The target is a JAB domain-containing protein from Clostridium.

Target sequence: MTYKYIKPFYVNFDKEILVAITLDSKNYVTSISIVSIGTINTLHTTPVEVFKTAIITNSISILLVHNHPSGDPTPSKTDIEETLRFVESGELLGIKLLDHIILGDNTFFSFKKNNII

Starting nanobody, numbered sequentially along the chain: QVQLVESGGGLVQAGGSLRLSCAASGRDFVTIISGWFRQAPGKERESVAAIYHGDGYTHYADSVKGRFTISRDNSKNTVYLQMNSLKPEDTAVYYCAAFVIRPGRAGELENYWGQGTQVTVSS

A model of the two together, with the target as the first chain:
């Protein structure tokens, strides 16, 4: 079954918005929060900012979703490097990063599906 | 599966108000983002407003900012668009959409669209 992401949300946003979705041991969502809103990439987001909601909610996993205002979901080198740091941080914390999704214009990039994580 | 149903459209005079509703039904999903979109005859569909369900952060198209308000009622699983100070240029079919996650199938992200409701603003 194939699904398409909502294009117009991200065409109208002039900022990158990074969202964290935290999950419990039964894979139910425990929280949805905006981790970062910026005019620049997510490089300035620390592991603390990414994982604190998961810790507070006793979650065991996290999903990251963000947009590129350009509409091109291709990750930058920085996106890749920071995502790999979040994977490592999650392994140390026992809170697995399940995937990182970048939303673009009528398409998306999944780090998991592209075997980066 | 998730089903979105819009209601509240109709004919209104310029300067008037309408409130659109979008009811979501289905099982085993959590909505991340809801939005309202519109399409006028001969034009491409455009975004109008969006709401992030966790923090309640909202975003509006410049053309409706200050006149339209998106909101949600968690108890009814419904998203609203309050449309004030309506103009003939707001005439369009309005669609709601939702970006959801299914907790039991981690990593699967889905988006759904309603069938649309007509809004006509007469001068």

All structures and all changes in binding described here come from computation, not from measurement.

Problem: What does V30T, in CDR1 of the nanobody, do to predicted binding?

Solution: The mutant outperforms the starting design in silico and becomes the parent sequence. Threonine lies against target V29 as valine did, keeping the branched shape while adding a hydroxyl. Elsewhere, binder A50 gains contact with target V11, and binder N111 with target K7. A small shift in the overall fit may account for the gain.

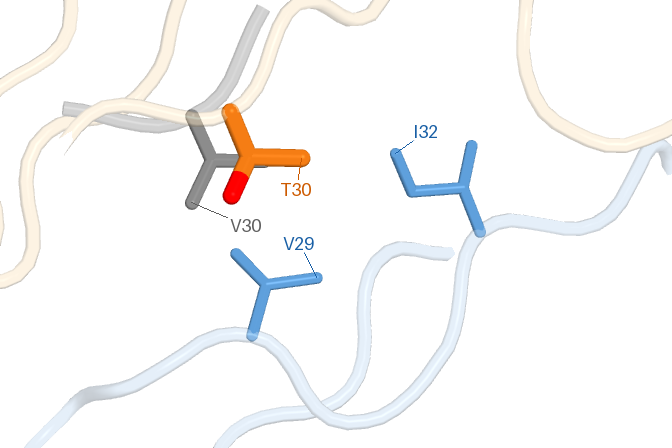
V30T beside target V29 and I32, with the old side chain in gray, the new one in orange and target residues in blue. Throughout, dashed lines are the polar contacts of just the one model drawn; only those that persist from model to model count as bonds in the text.

Problem: How does G35K in CDR1 compare with the parent sequence?

Solution: It is far inferior by the score and is discarded. The glycine only grazes target F9, and with lysine no reliable complex is predicted. A long, charged side chain probably finds neither room nor a partner beside this aromatic residue.

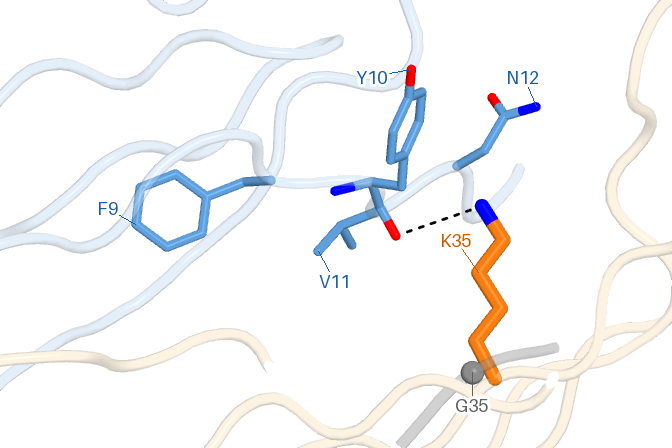
G35K with target F9, Y10, V11 and N12.

Problem: What follows from the CDR1 substitution S34P?

Solution: It is expected to reduce affinity, so S34 stays. Serine brushes target F9, whereas proline makes no consistent contact. Binder I33 and I101 gain contacts with target Y10 and I21, respectively, but binder A50, A97 and N111 lose theirs with target V11, F9 and K7. Proline restricts the backbone and removes its amide hydrogen, which may unsettle the surrounding surface.

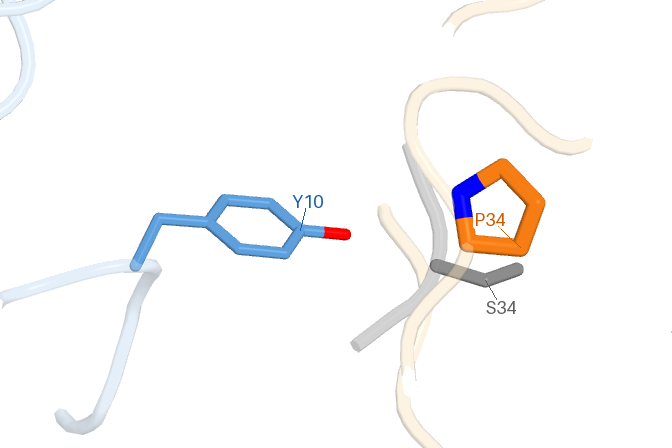
S34P near target Y10.

Problem: What is the effect of G54L in CDR2?

Solution: This mutant underperforms badly in silico and is dropped. Glycine makes only glancing contact with target I32, and the leucine version yields no trustworthy binding mode. Although leucine suits isoleucine chemically, the loop may need glycine's small size or its unusual backbone angles.

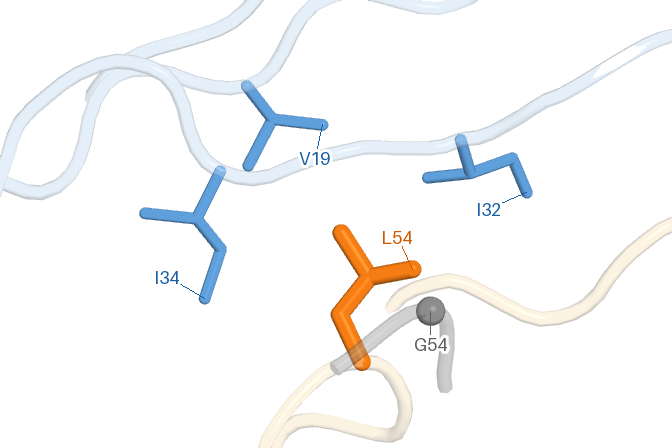
G54L with target V19, I32 and I34.

Problem: How does I101R in CDR3 fare?

Solution: A large reduction in affinity is expected, and the parent sequence stands. Binder I101 rests on target V29, but the arginine mutant cannot be placed on the target with confidence. The likely difficulty is fitting a bulky, charged group against a nonpolar patch.

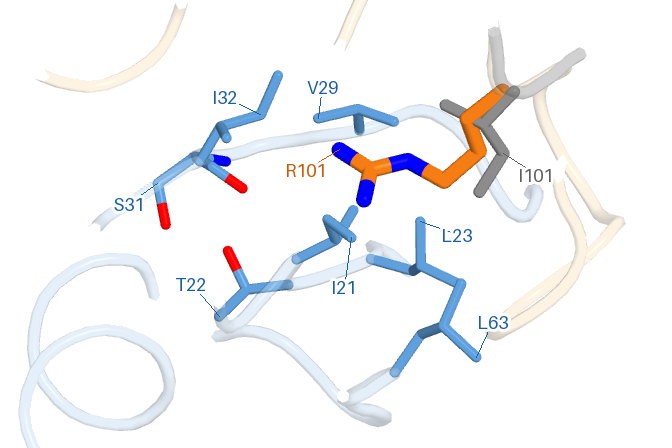
I101R laid onto the parent sequence's pose, with target I21, L23, V29 and L63.

Problem: What happens with T30L+Y52F, in CDR1 and CDR2?

Solution: The pair is much inferior by the score and is not kept. L30 still meets target V29. F52 retains tyrosine's contacts with target I17, V19 and I34 but loses target F13. Binder H59 also loses a hydrogen bond to the backbone of target N12, and binder A50 and N111 part from target V11 and K7. Either the larger residue at 30 or the missing hydroxyl at 52 could be responsible.

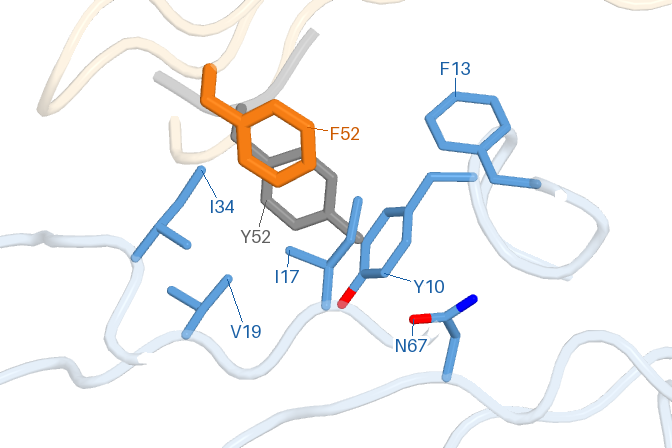
Y52F with target Y10, F13, I17, V19, I34 and N67.

Problem: What do Y52R+F99I, in CDR2 and CDR3, do together?

Solution: They are expected to reduce affinity sharply, and both are discarded. In the parent sequence, Y52 covers target F13, I17, V19 and I34, while F99 meets target F9. The mutant has no dependable predicted complex. Charge on a hydrophobic patch and the loss of aromatic packing are both plausible causes, and this pair cannot separate them.

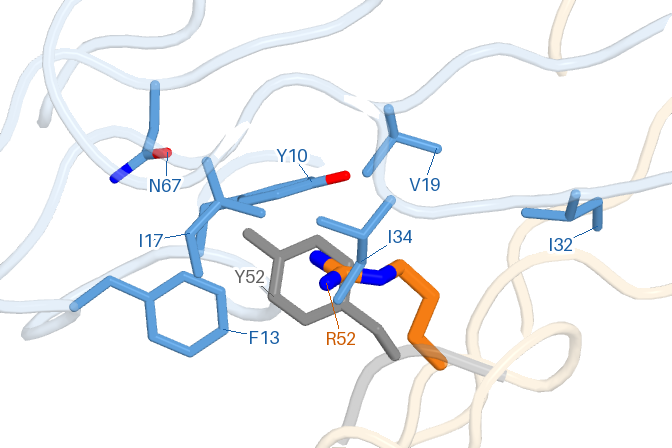
Y52R with target F13, I17, V19, I32 and I34.

Problem: How does G54D in CDR2 affect the design?

Solution: It underperforms by a wide margin in silico, so glycine remains. The light touch on target I32 gives way to a complex too uncertain to interpret. Since leucine and aspartate fare alike, limited space or backbone strain is a likelier explanation than charge alone.

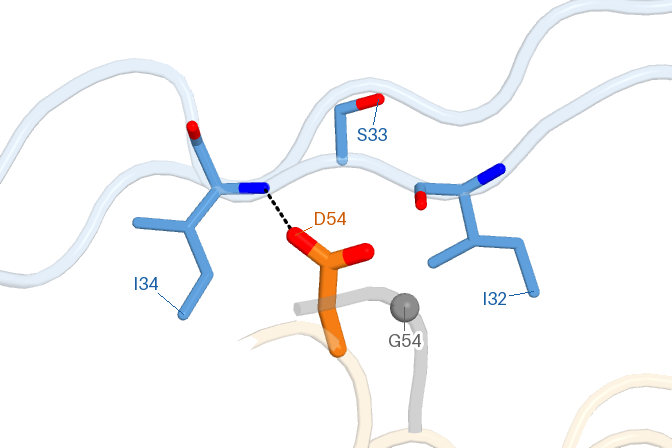
G54D with target I32, S33 and I34.

Problem: What comes of G107P in CDR3?

Solution: The mutant is far superior by the score and becomes the parent sequence. Glycine scarcely reaches target M1 and T2. Proline nestles against target M1, L23, N27 and L98, and its backbone hydrogen-bonds to that of target T2. Binder L109 also pairs with the T2 backbone, binder E108 forms a salt bridge with target K4, and the backbone of binder G104 bonds to target N27. The ring probably both fills a largely nonpolar site and steadies the loop alongside the target's first strand.

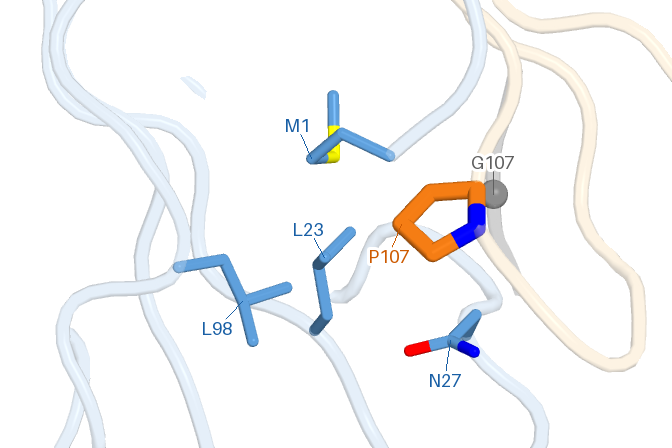
G107P with target M1, L23, N27 and L98.

Problem: What does N111S in CDR3 do?

Solution: Predicted affinity is essentially unchanged, and the substitution is not adopted. Asparagine hydrogen-bonds to the backbone of target K7 and touches target F9. Serine keeps the K7 bond and adds bonds to the backbone of target Y5, but gives up F9. The extra bonding may merely offset the lost packing.

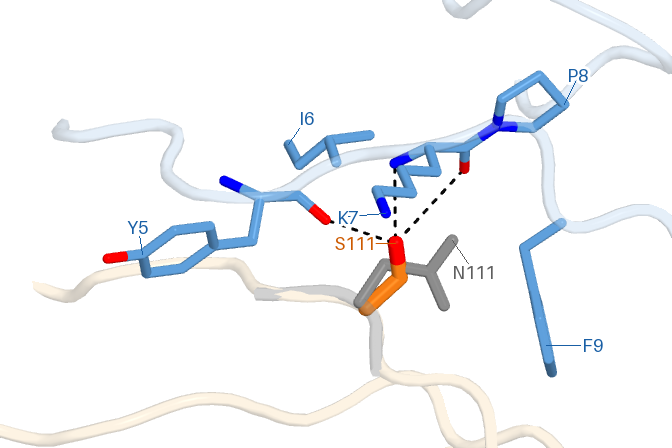
N111S with target Y5, I6, K7, P8 and F9.

Problem: How does the CDR2 substitution H59L perform?

Solution: It is expected to enhance affinity and joins the parent sequence. Both side chains lie against target F13, and binder I101 picks up a contact with target V29. Leucine plausibly suits the phenyl ring better than polar histidine, which is more costly to remove from water.

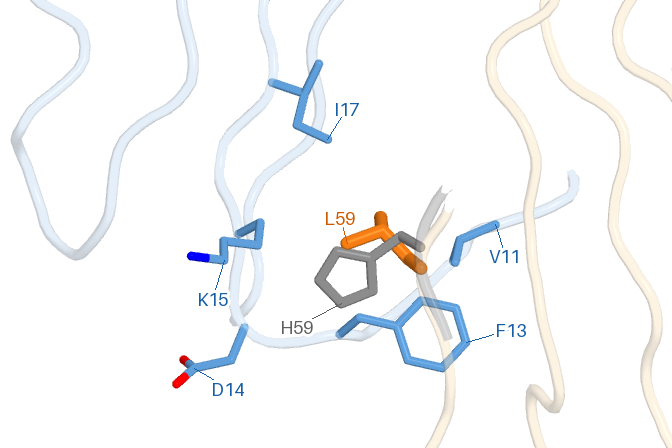
H59L with target V11, F13, D14, K15 and I17.

Problem: What is the result of A50E in CDR2?

Solution: The mutant is level with the parent sequence by the score, so alanine stays. Alanine touches target V11, while glutamate reaches target Y10 and F13 instead, and binder E108 gains packing against target K4. The longer side chain fits, but its charge gains no partner, which may cancel any benefit.

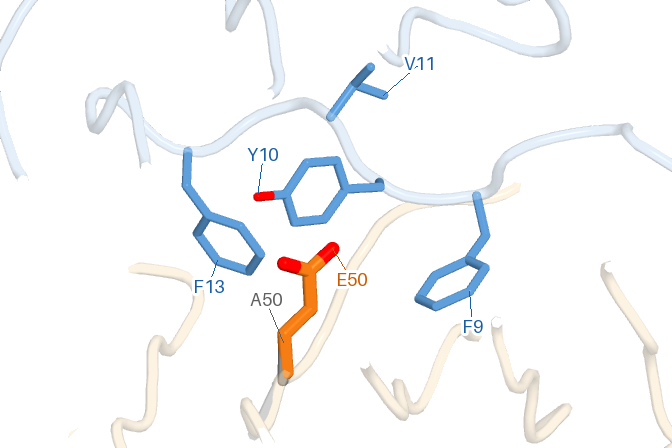
A50E with target F9, Y10, V11 and F13.

Problem: What does G104D in CDR3 change?

Solution: It performs about equally in silico and is not carried forward. Glycine's backbone bond to target N27 disappears, and aspartate finds no lasting contact. Binder R105 also loses its bond to N27, binder P107 leaves target M1, and binder L109 replaces F99 against target V65. Binder P103 now touches N27. The loop seems able to rearrange at little net cost.

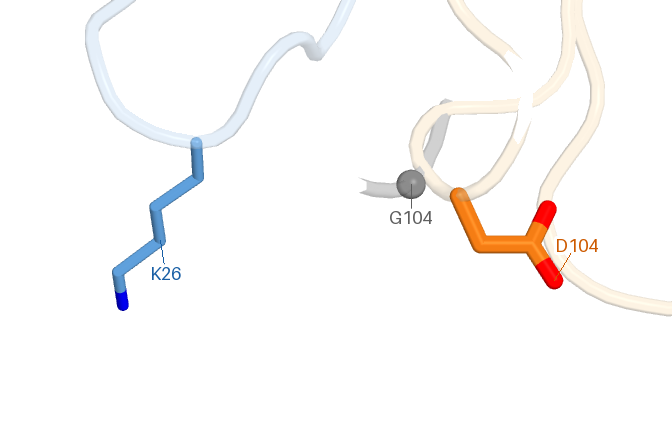
G104D near target K26.

Problem: How does T30R in CDR1 compare?

Solution: No appreciable change in affinity is expected, and T30 is retained. Arginine keeps the contact with target V29 and extends to target I32, while binder P107 loses target L98. Its hydrocarbon stem may do the packing with the charge left in solvent, so length alone seems no obstacle here.

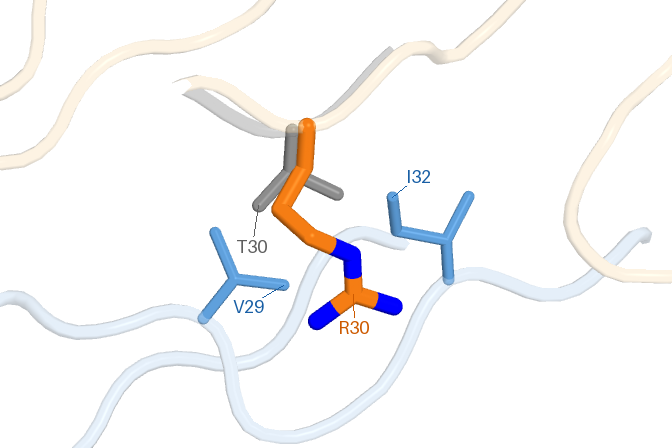
T30R with target V29 and I32.

Problem: What is the combined effect of Y57F+N111H, in CDR2 and CDR3?

Solution: The score is about the same, and neither substitution is kept. F57 covers target I17, I34 and I37 just as tyrosine does, suggesting that the ring matters more than the hydroxyl. H111 trades the bond to target K7 for backbone pairing with target K4, and touches target I6 as well as F9. Opposing effects of the two substitutions cannot be excluded.

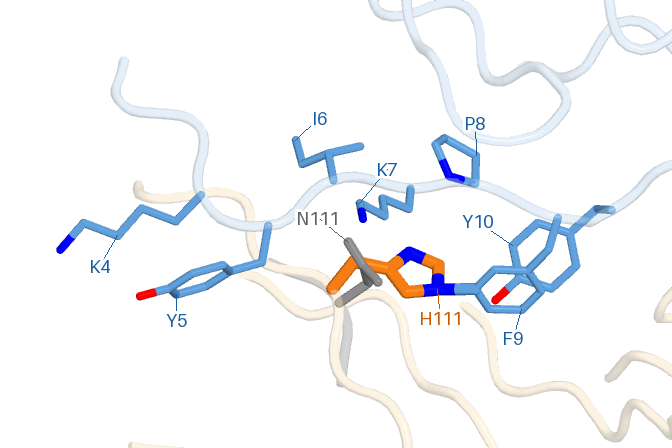
N111H with target K4, Y5, I6, K7 and F9.

Problem: How does E110A+N111A in CDR3 fare?

Solution: This mutant outperforms the parent sequence in silico and takes its place. A110 touches target K4 as glutamate did. A111 exchanges the bond to target K7 for backbone pairing with target K4, and rests against target I6 and F9. Binder E108 adds a hydrogen bond to target T2 and packing on K4, and binder Y112 meets target Y5, while binder F37 and P107 lose target F9 and L98. Smaller side chains may let the backbones settle together. H111 made the same contacts as A111 without a gain, however, and neither alanine can be credited alone.

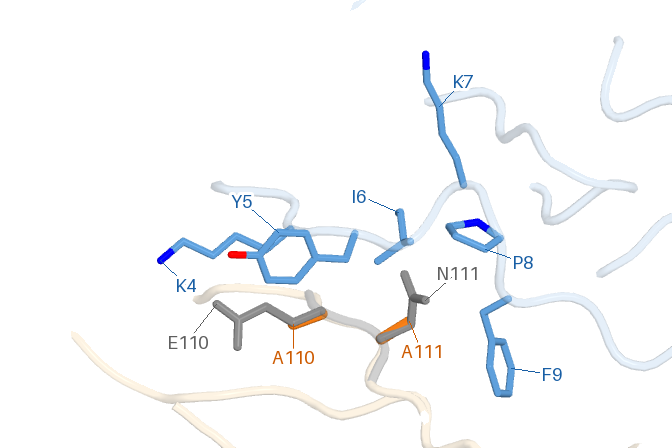
E110A+N111A with target K4, Y5, I6, K7 and F9.

Problem: What follows from G54I+A110F, in CDR2 and CDR3?

Solution: Affinity is expected to fall steeply, and the parent sequence is kept. I54 presses on target I32, which glycine hardly reached, but F110 loses alanine's contact with target K4. Binder T30 and D55 lose packing against target V29 and S33, and binder E108 loses its bond to target T2. The earlier results at 54 cast suspicion on isoleucine, though phenylalanine may contribute.

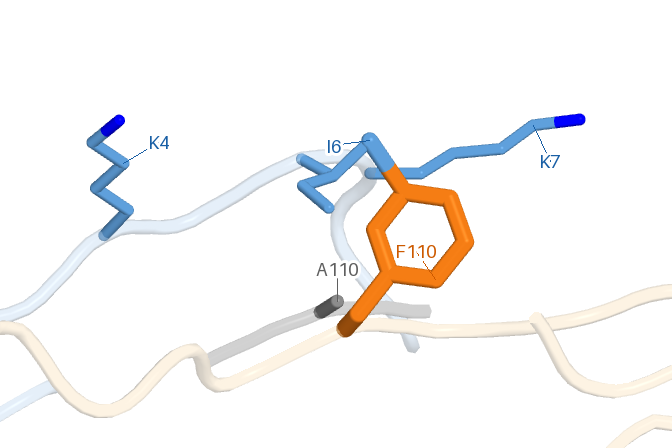
A110F with target K4, I6 and K7.

Problem: What does I101S in CDR3 do to the design?

Solution: The mutant roughly matches the parent sequence in silico and is not adopted. Isoleucine's packing on target V29 shrinks to serine's faint contact with target L23 and V29. Meanwhile, binder S47 bonds to the backbone of target Y10, binder G104 pairs with the backbone of target K26, and binder P107 regains target L98. The isoleucine appears dispensable, so arginine's poor result probably reflects added bulk or charge.

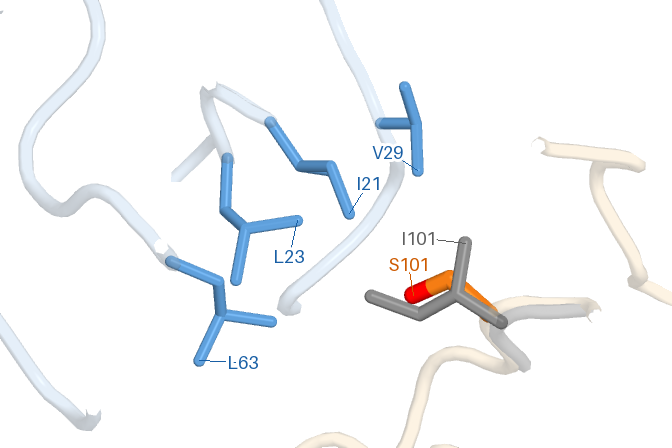
I101S with target I21, L23, V29 and L63.

The best design carries V30T+H59L+G107P+E110A+N111A. It is far superior to the starting nanobody by the score, and its interface is predicted with confidence.

Final sequence: QVQLVESGGGLVQAGGSLRLSCAASGRDFTTIISGWFRQAPGKERESVAAIYHGDGYTLYADSVKGRFTISRDNSKNTVYLQMNSLKPEDTAVYYCAAFVIRPGRAPELAAYWGQGTQVTVSS

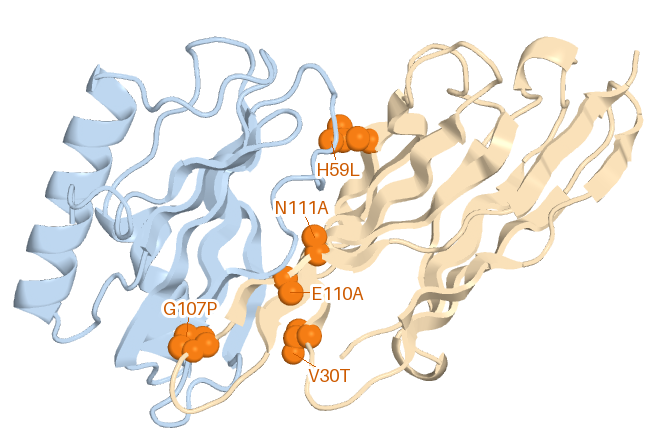
The final complex, with the target in pale blue, the binder in pale orange and side chains that differ from the start as orange spheres.

The predictions favor a binder that covers this target's hydrophobic surface and pairs with its first strand. In CDR3, proline at 107 gives the largest predicted gain, against target M1, L23 and N27. The backbones of binder P107, L109 and A111 bond to target T2 and K4, with E108 supplying a salt bridge to K4. Alanines at 110 and 111 are favored as a pair. Binder L109 provides nonpolar packing against target M1, Y3, L63 and I101, and binder F99 against target I6, F9, V65 and L103, although neither was varied alone.

In CDR2, the models favor keeping tyrosine at 52 and an aromatic ring at 57 over the patch around target I17 and I34, with leucine at 59 against target F13. In CDR1, threonine at 30 suits target V29, and arginine does about as well.

The predictions argue against replacing binder G54, and against proline at 34, lysine at 35 or arginine at 101. They also disfavor T30L+Y52F, Y52R+F99I and G54I+A110F as combinations. Extra charge at binder positions 30, 50 and 104 is tolerated but brings no expected gain in affinity.